Student: Which surface does this binder cover?

Tutor: It covers a helix, the neighbouring loops and part of the sheet of an HMA domain-containing protein from Pseudomonadota. All the structures and outcomes here are computed, by assessing predicted interfaces, and none is measured.

Student: The target sequence is: MKSLHLALAVVGTLSAFPASAAEQRINIGVGELTCPTCSYTVAAAMRGVPSVEIIDFTEGEEFGTGTYIVAFDDEATDQDMIVEAIRATGYPADIVESGDS

The starting design, an 85-residue minibinder, is: SEEAEIKRRVLPVAIKLLRKFGYSEEEIEELKKQDPLIPMFRLQKPAMKSEEAAKEILKDFAPIFKDAKNPMFKKFYEVFMAVLQ

Computed backbone of the complex, before any changes:
């Protein structure tokens, strides 16, 4: 008796789009950037997380704050891994919503 | 005062580096209207892009803070030297 479930293998459309990685973007607010290159220390920590790419950095309205726009592959990386990598260097960090509450 | 002297030394270094890292003269003129520490902190955007940029920036600022007595400025120096390591 051939496995009748072999007919389900007909969904070979899996290979139709092999290049589609699910890029996600988040904004991470970081504080205590109280030196001119503190942003580099934070950036270096994030670059150690798989698939992370820093898109931009913008200084915040409050002194010593800033927001990173970060892209990552959600199959390789969870957003909390990125936040925890920053916090491990000693900087406060939180995900901030872009366009949502 | 120590604070005034440090700020006077910081501003020309910050302007030089802002210009080097591609800030427009218009952006620089707006930053010059601020407290002199503000232009220094605007260098965080180029600094995050590479270790070379970060170290170049800190190398120029570190001597200004080396002998500071104010606790905040002493902390700046300690952080700068940790990165320059």
């Amino acid at each position: 008796m051939k496995s009748l479930h072999l007919a389900l293998a007909v969904v070979g459309t899996l290979s139709a789009f092999p290049a589609s990685a699910a890029e996600q973007r988040i904004n991470i607010g970081v504080g205590e950037l109280t030196c001119p290159t503190c942003s580099y220390t934070v950036a270096a920590a994030m670059r150690g997380v798989p698939s992370v790419e820093i898109i931009d950095f913008t200084e915040g309205e409050e002194f010593g704050t800033g927001t990173y726009i970060v892209a990552f592959d959600d199959e390789a990386t969870d957003q909390d891994m990125i936040v925890e990598a920053i916090r491990a260097t000693g900087y406060p960090a939180d995900i901030v919503e872009s366009g949502d509450s | 005062s120590e604070e005034a002297e440090i700020k006077r030394r910081v501003l020309p270094v910050a302007i030089k580096l802002l210009r080097k890292f591609g800030y427009s003269e218009e952006e620089i003129e707006e930053l010059k209207k601020q407290d002199p520490l503000i232009p220094m902190f605007r260098l965080q955007k180029p600094a995050m892009k590479s270790e070379e940029a970060a170290k170049e920036i800190l190398k120029d600022f570190a001597p200004i803070f080396k002998d500071a007595k104010n606790p905040m400025f002493k902390k700046f120096y300690e952080v700068f030297m940790a990165v320059l390591q």

Each mutant is built on the best design so far, the incumbent, and compared with it. Is A to K at position 47 in helix 3, with F to N at position 76 in helix 5, an upgrade?

Tutor: No, a predicted downgrade. In the start, binder A47 rests against target T37, and binder F76 against target T34. The mutant cannot be placed reliably, so its contacts are unknown. Polar replacements may spoil that packing, but neither edit can be blamed alone.

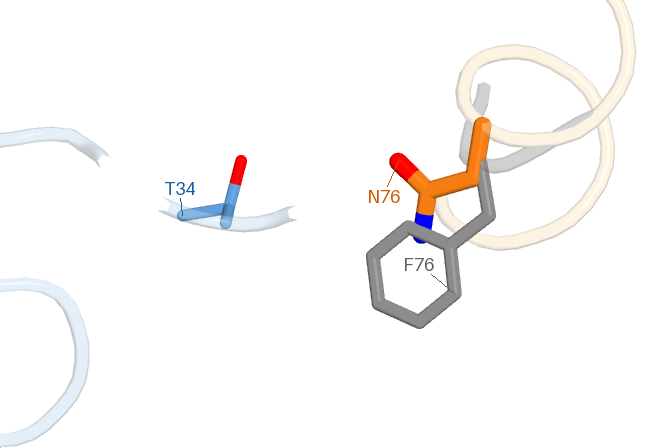
F to N at position 76 near target T34, overlaid on the earlier pose, with the old side chain gray, the new one orange and the target blue. Dashes in these pictures mark polar contacts in a single prediction; the text counts only contacts that most of the models share.

Student: Does F to M at position 76, with V to R at position 79, both in helix 5, bind worse than the incumbent?

Tutor: No, it is predicted to bind far better, and both edits carry forward. Binder M76 keeps the contact with target T34 and adds C35. Where V79 touched target C35, R79 forms a salt bridge with target E32, hydrogen bonds to the backbone of E32 and G90, and lies against C38 and Y91. Arginine's long stem and charged tip seem well suited here, though the edits share the credit.

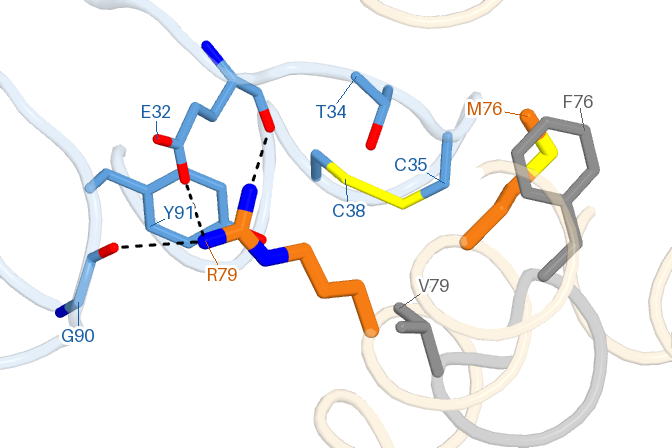
V to R at position 79 and F to M at position 76, with target E32, T34, C35, G90 and Y91.

Student: How does F to M at position 80, also in helix 5, affect affinity?

Tutor: Predicted affinity increases, and M80 joins the incumbent. The ring touched target C35, P36 and T37, while methionine keeps C35 and P36. With no new contact to explain the gain, a flexible chain may simply fit more comfortably.

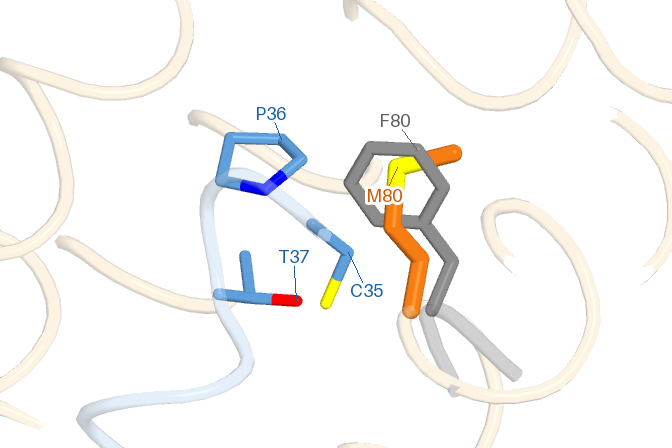
F to M at position 80, with target C35, P36 and T37.

Student: Where does Q to T at position 44, in helix 3, fall: stronger binder, weaker binder or no change?

Tutor: A far weaker binder, as modelled. Binder Q44 hydrogen bonds to the backbone of target L33 and S39 while nestling against C35, P36 and F57. Threonine retains only the F57 contact and the bond from its own backbone to S39. It is probably too short to replace glutamine's amide.

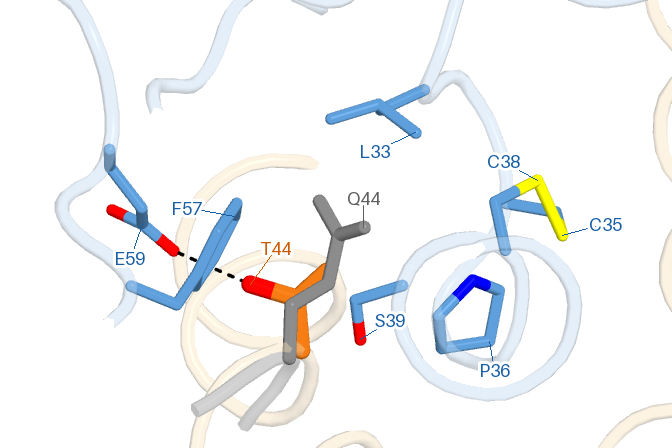
Q to T at position 44, with target L33, C35, P36, S39 and F57.

Student: Is A to G at position 47, with M to A at position 80, an upgrade?

Tutor: No, a large predicted downgrade. Binder A47 grazes target P36, T37, S39 and Y40, whereas glycine grazes only Y40. Binder A80 keeps target C35 but loses P36, and binder Q44 loses its packing on both. Less nonpolar bulk and glycine's tendency to loosen helices could each contribute.

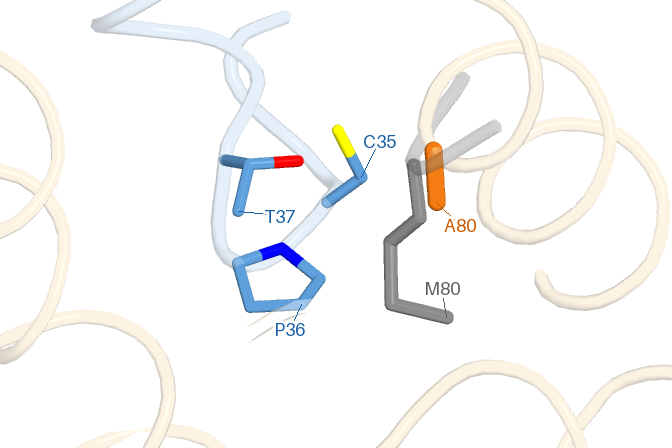
M to A at position 80, with target C35, P36 and T37.

Student: Is the mutant with I to E at position 57, in helix 4, and M to E at position 76 a worse binder?

Tutor: Yes, far worse in the prediction. Binder I57 sits against target P36 and T37, while M76 only brushes target T34 and C35 in the incumbent. No dependable arrangement emerges for the mutant. Burying carboxylates beside this uncharged loop is plausibly costly.

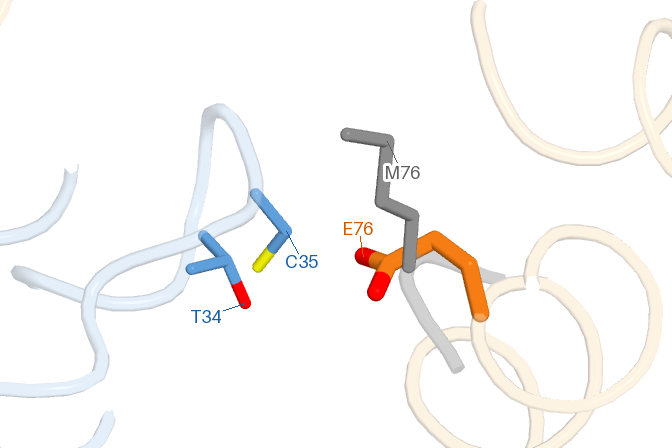
M to E at position 76, overlaid on the earlier pose, with target T34 and C35.

Student: What does M to Y at position 80 do to affinity?

Tutor: Computed affinity drops sharply. Tyrosine touches target C35 and P36 just as methionine does, but binder V83 loses target T37 and Y40. The rigid ring and its hydroxyl may crowd the site, which would fit methionine's advantage over phenylalanine.

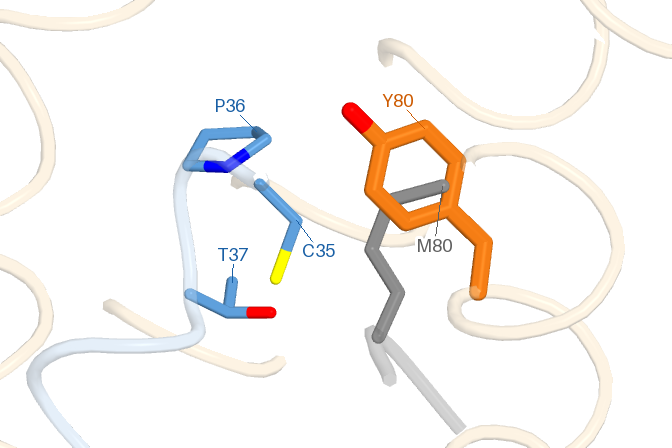
M to Y at position 80, with target C35, P36 and T37.

Student: Is I to Q at position 57 stronger, weaker or unchanged?

Tutor: Much weaker, by prediction. Isoleucine packs against target P36 and T37, whereas glutamine hardly reaches them. A proline ring and a threonine methyl group offer nonpolar surface, which a branched hydrocarbon probably covers better than an amide.

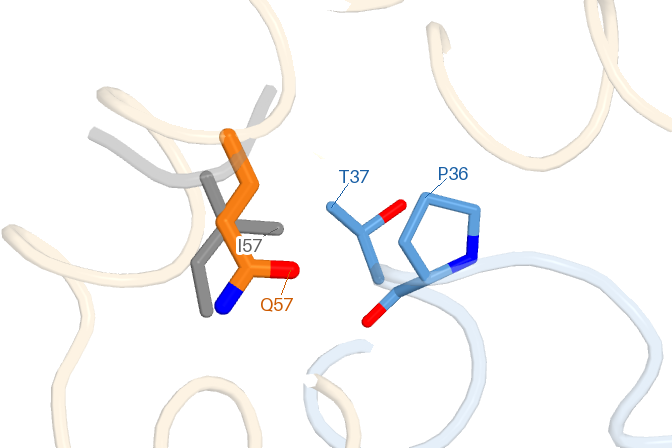
I to Q at position 57, with target P36 and T37.

Student: Would R to E at position 42, with A to T at position 47, both in helix 3, be an upgrade?

Tutor: No, it is modelled as a steep downgrade. Binder R42 forms a salt bridge with target E59, and glutamate puts a like charge there instead. T47, like alanine, only skims the target, and binder K45 loses its salt bridge to target D56. Repulsion is a likely factor, though threonine's share is unknown.

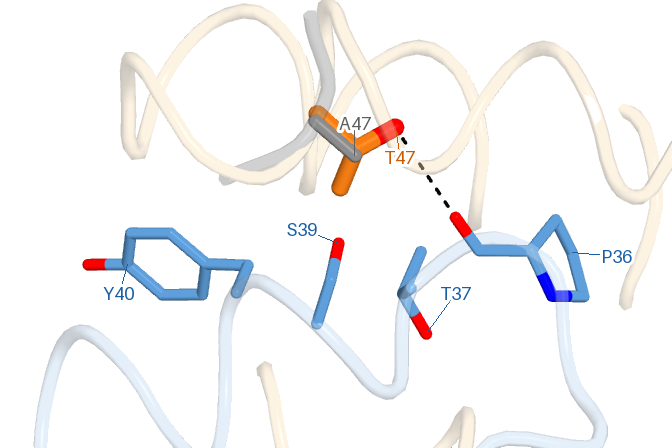
A to T at position 47, with target P36, T37, S39 and Y40.

Student: Does L to F at position 58, in helix 4, with R to L at position 79, bind worse than the incumbent?

Tutor: Yes, it is expected to bind far worse. Binder L58 lies just within reach of target T37, while R79 pairs with target E32 and rests on C35, C38 and Y91. The mutant's placement is uncertain. Leucine cannot supply arginine's polar bonds, but the larger F58 might also disturb the binder.

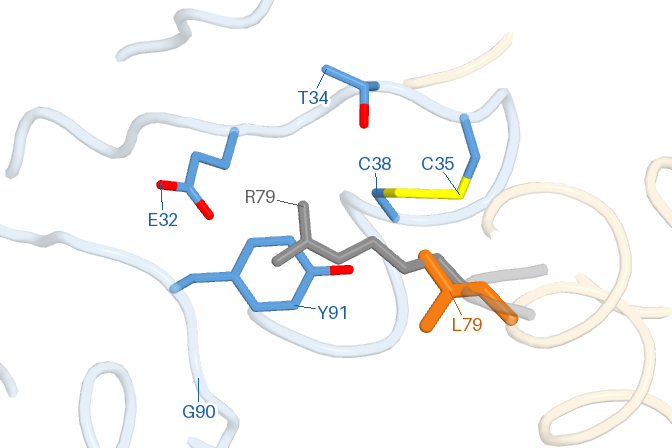
R to L at position 79, overlaid on the earlier pose, with target E32, C35, C38 and Y91.

Student: How does affinity respond to Q to V at position 44?

Tutor: Predicted affinity decreases greatly. Valine touches target P36, F57 and E59 and keeps its backbone bond to S39, but the side-chain hydrogen bonds to L33 and S39 disappear. As with threonine, binder R42 also loses its backbone bond to target E59. Both mutants suggest that packing cannot replace the amide.

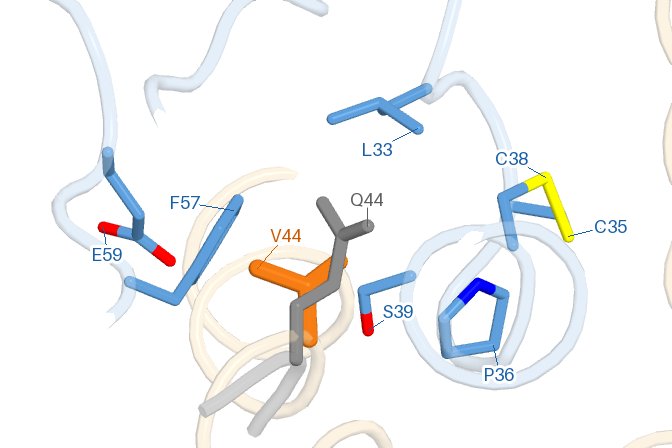
Q to V at position 44, with target L33, P36, S39, F57 and E59.

Student: Which bin takes I to W at position 57: stronger, weaker or no change?

Tutor: Weaker, by a wide computed margin. Isoleucine's packing on target P36 and T37 dwindles to a glancing contact with P36. Binder L58 picks up target T37, but binder M48 loses target Y68. Hydrophobicity alone seems insufficient, and shape probably matters too.

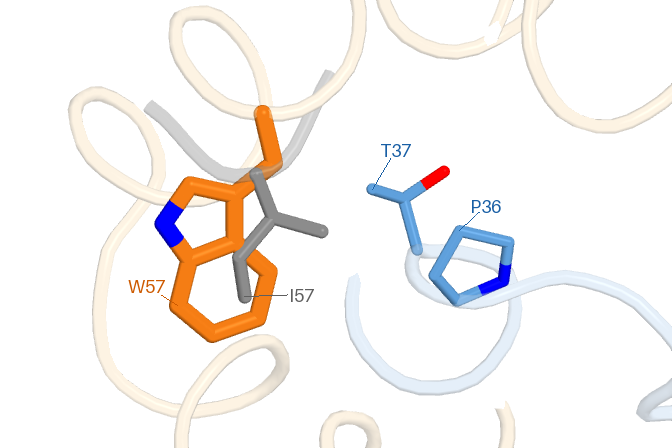
I to W at position 57, with target P36 and T37.

Student: Is Q to F at position 44, with I to R at position 57, an upgrade?

Tutor: No, a major predicted downgrade. There is no trustworthy model of the new contacts. Phenylalanine lacks the amide that bonds to target L33 and S39, and arginine brings charge to the position facing target P36 and T37. Either could hurt, judging by the single edits at these positions.

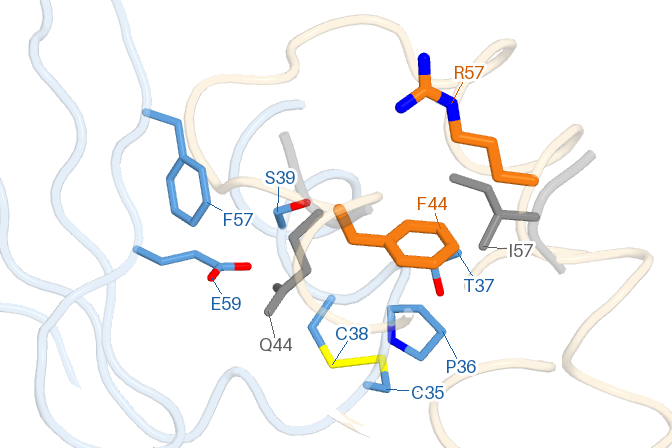
Q to F at position 44 and I to R at position 57, overlaid on the earlier pose, with target P36, T37 and S39.

Student: Is binding worse with M to F at position 40, in helix 3, and A to S at position 82, in helix 5?

Tutor: Yes, predicted binding is worse. Binder F40 keeps methionine's contact with target P36 and adds C35, while position 82 stays in marginal contact with target T41. Binder F41 loses target C35, but other neighbours gain contacts, so the contacts do not readily explain this result.

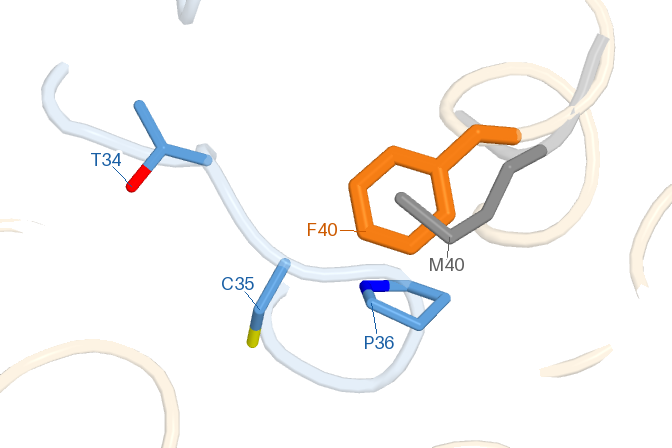
M to F at position 40, with target T34, C35 and P36.

Student: What happens to affinity with K to L at position 49, in helix 3, and E to V at position 51, in helix 4?

Tutor: Modelled affinity decreases. Binder K49 brushes target R47, whereas leucine finds no lasting partner. V51 leans on target Y40 as glutamate did, and binder Q44 loses target C35. These small shifts leave the cause unclear.

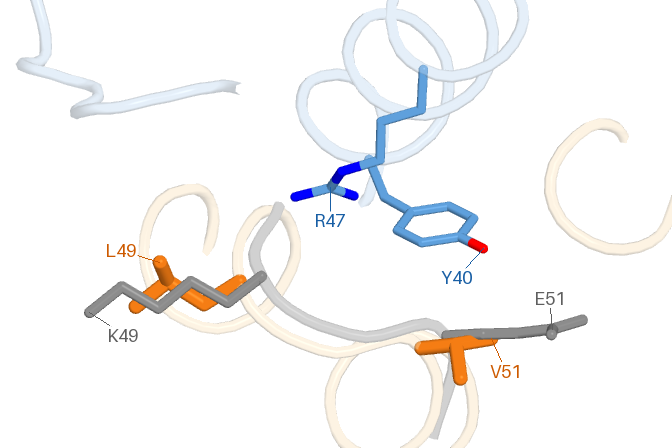
K to L at position 49 and E to V at position 51, with target Y40 and R47.

Student: How would you sort I to R at position 38, with F to L at position 41, both in helix 3: stronger, weaker or no change?

Tutor: Stronger in the prediction, and both edits are kept. Binder I38 touched target F63 in the start but has no consistent contact in the incumbent. R38 forms a salt bridge with target E59 and hydrogen bonds to the backbone of G60 and E61. Binder L41 keeps target T34 and F63 while giving up C35, and binder L37 gains F63. A positive charge plausibly suits this acidic loop, although neither edit appears alone.

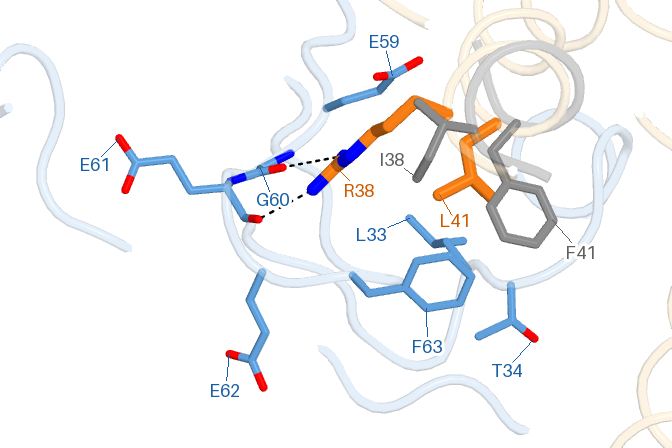
I to R at position 38 and F to L at position 41, with target T34, E59, G60, E61 and F63.

Student: Which design ranks best overall?

Tutor: The one carrying R38, L41, M76, R79 and M80. It is predicted to bind far better than the start, with a confidently modelled interface. Its sequence is: SEEAEIKRRVLPVAIKLLRKFGYSEEEIEELKKQDPLRPMLRLQKPAMKSEEAAKEILKDFAPIFKDAKNPMFKKMYERMMAVLQ

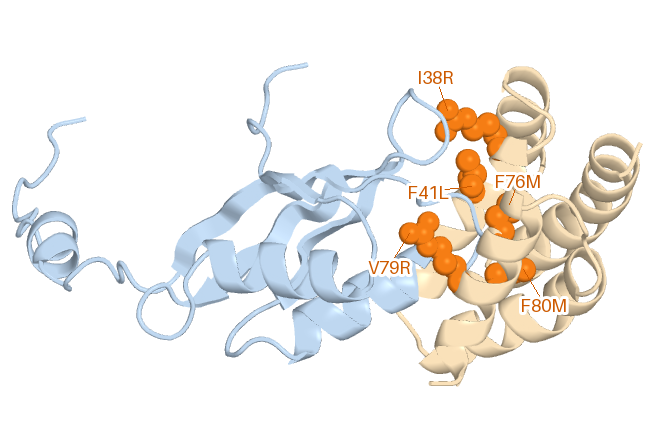
The whole final complex, with the target pale blue, the binder pale orange and side chains that differ from the start as orange spheres.

Student: So what does this target want from a binder?

Tutor: The predictions favor a snug nonpolar centre around target C35, P36 and T37, with isoleucine at binder position 57 and methionine at 80. Beside them, they favor glutamine at binder position 44, whose amide reaches the target backbone. Binder M48 spreads across the target's helix and sheet, though no mutant tests it.

Around that centre, they favor long, positive side chains facing acidic residues: binder R79 toward target E32, and binder R38 and R42 toward target E59. That evidence comes from paired edits, with M76 accompanying R79 and L41 accompanying R38.

They disfavor short, branched residues at binder position 44, polar or oversized ones at 57, and aromatic rings at 80. More tentatively, since other edits come with them, they argue against a negative charge at 42, a polar residue at 76, alanine at 80 and replacing the alanine at 47.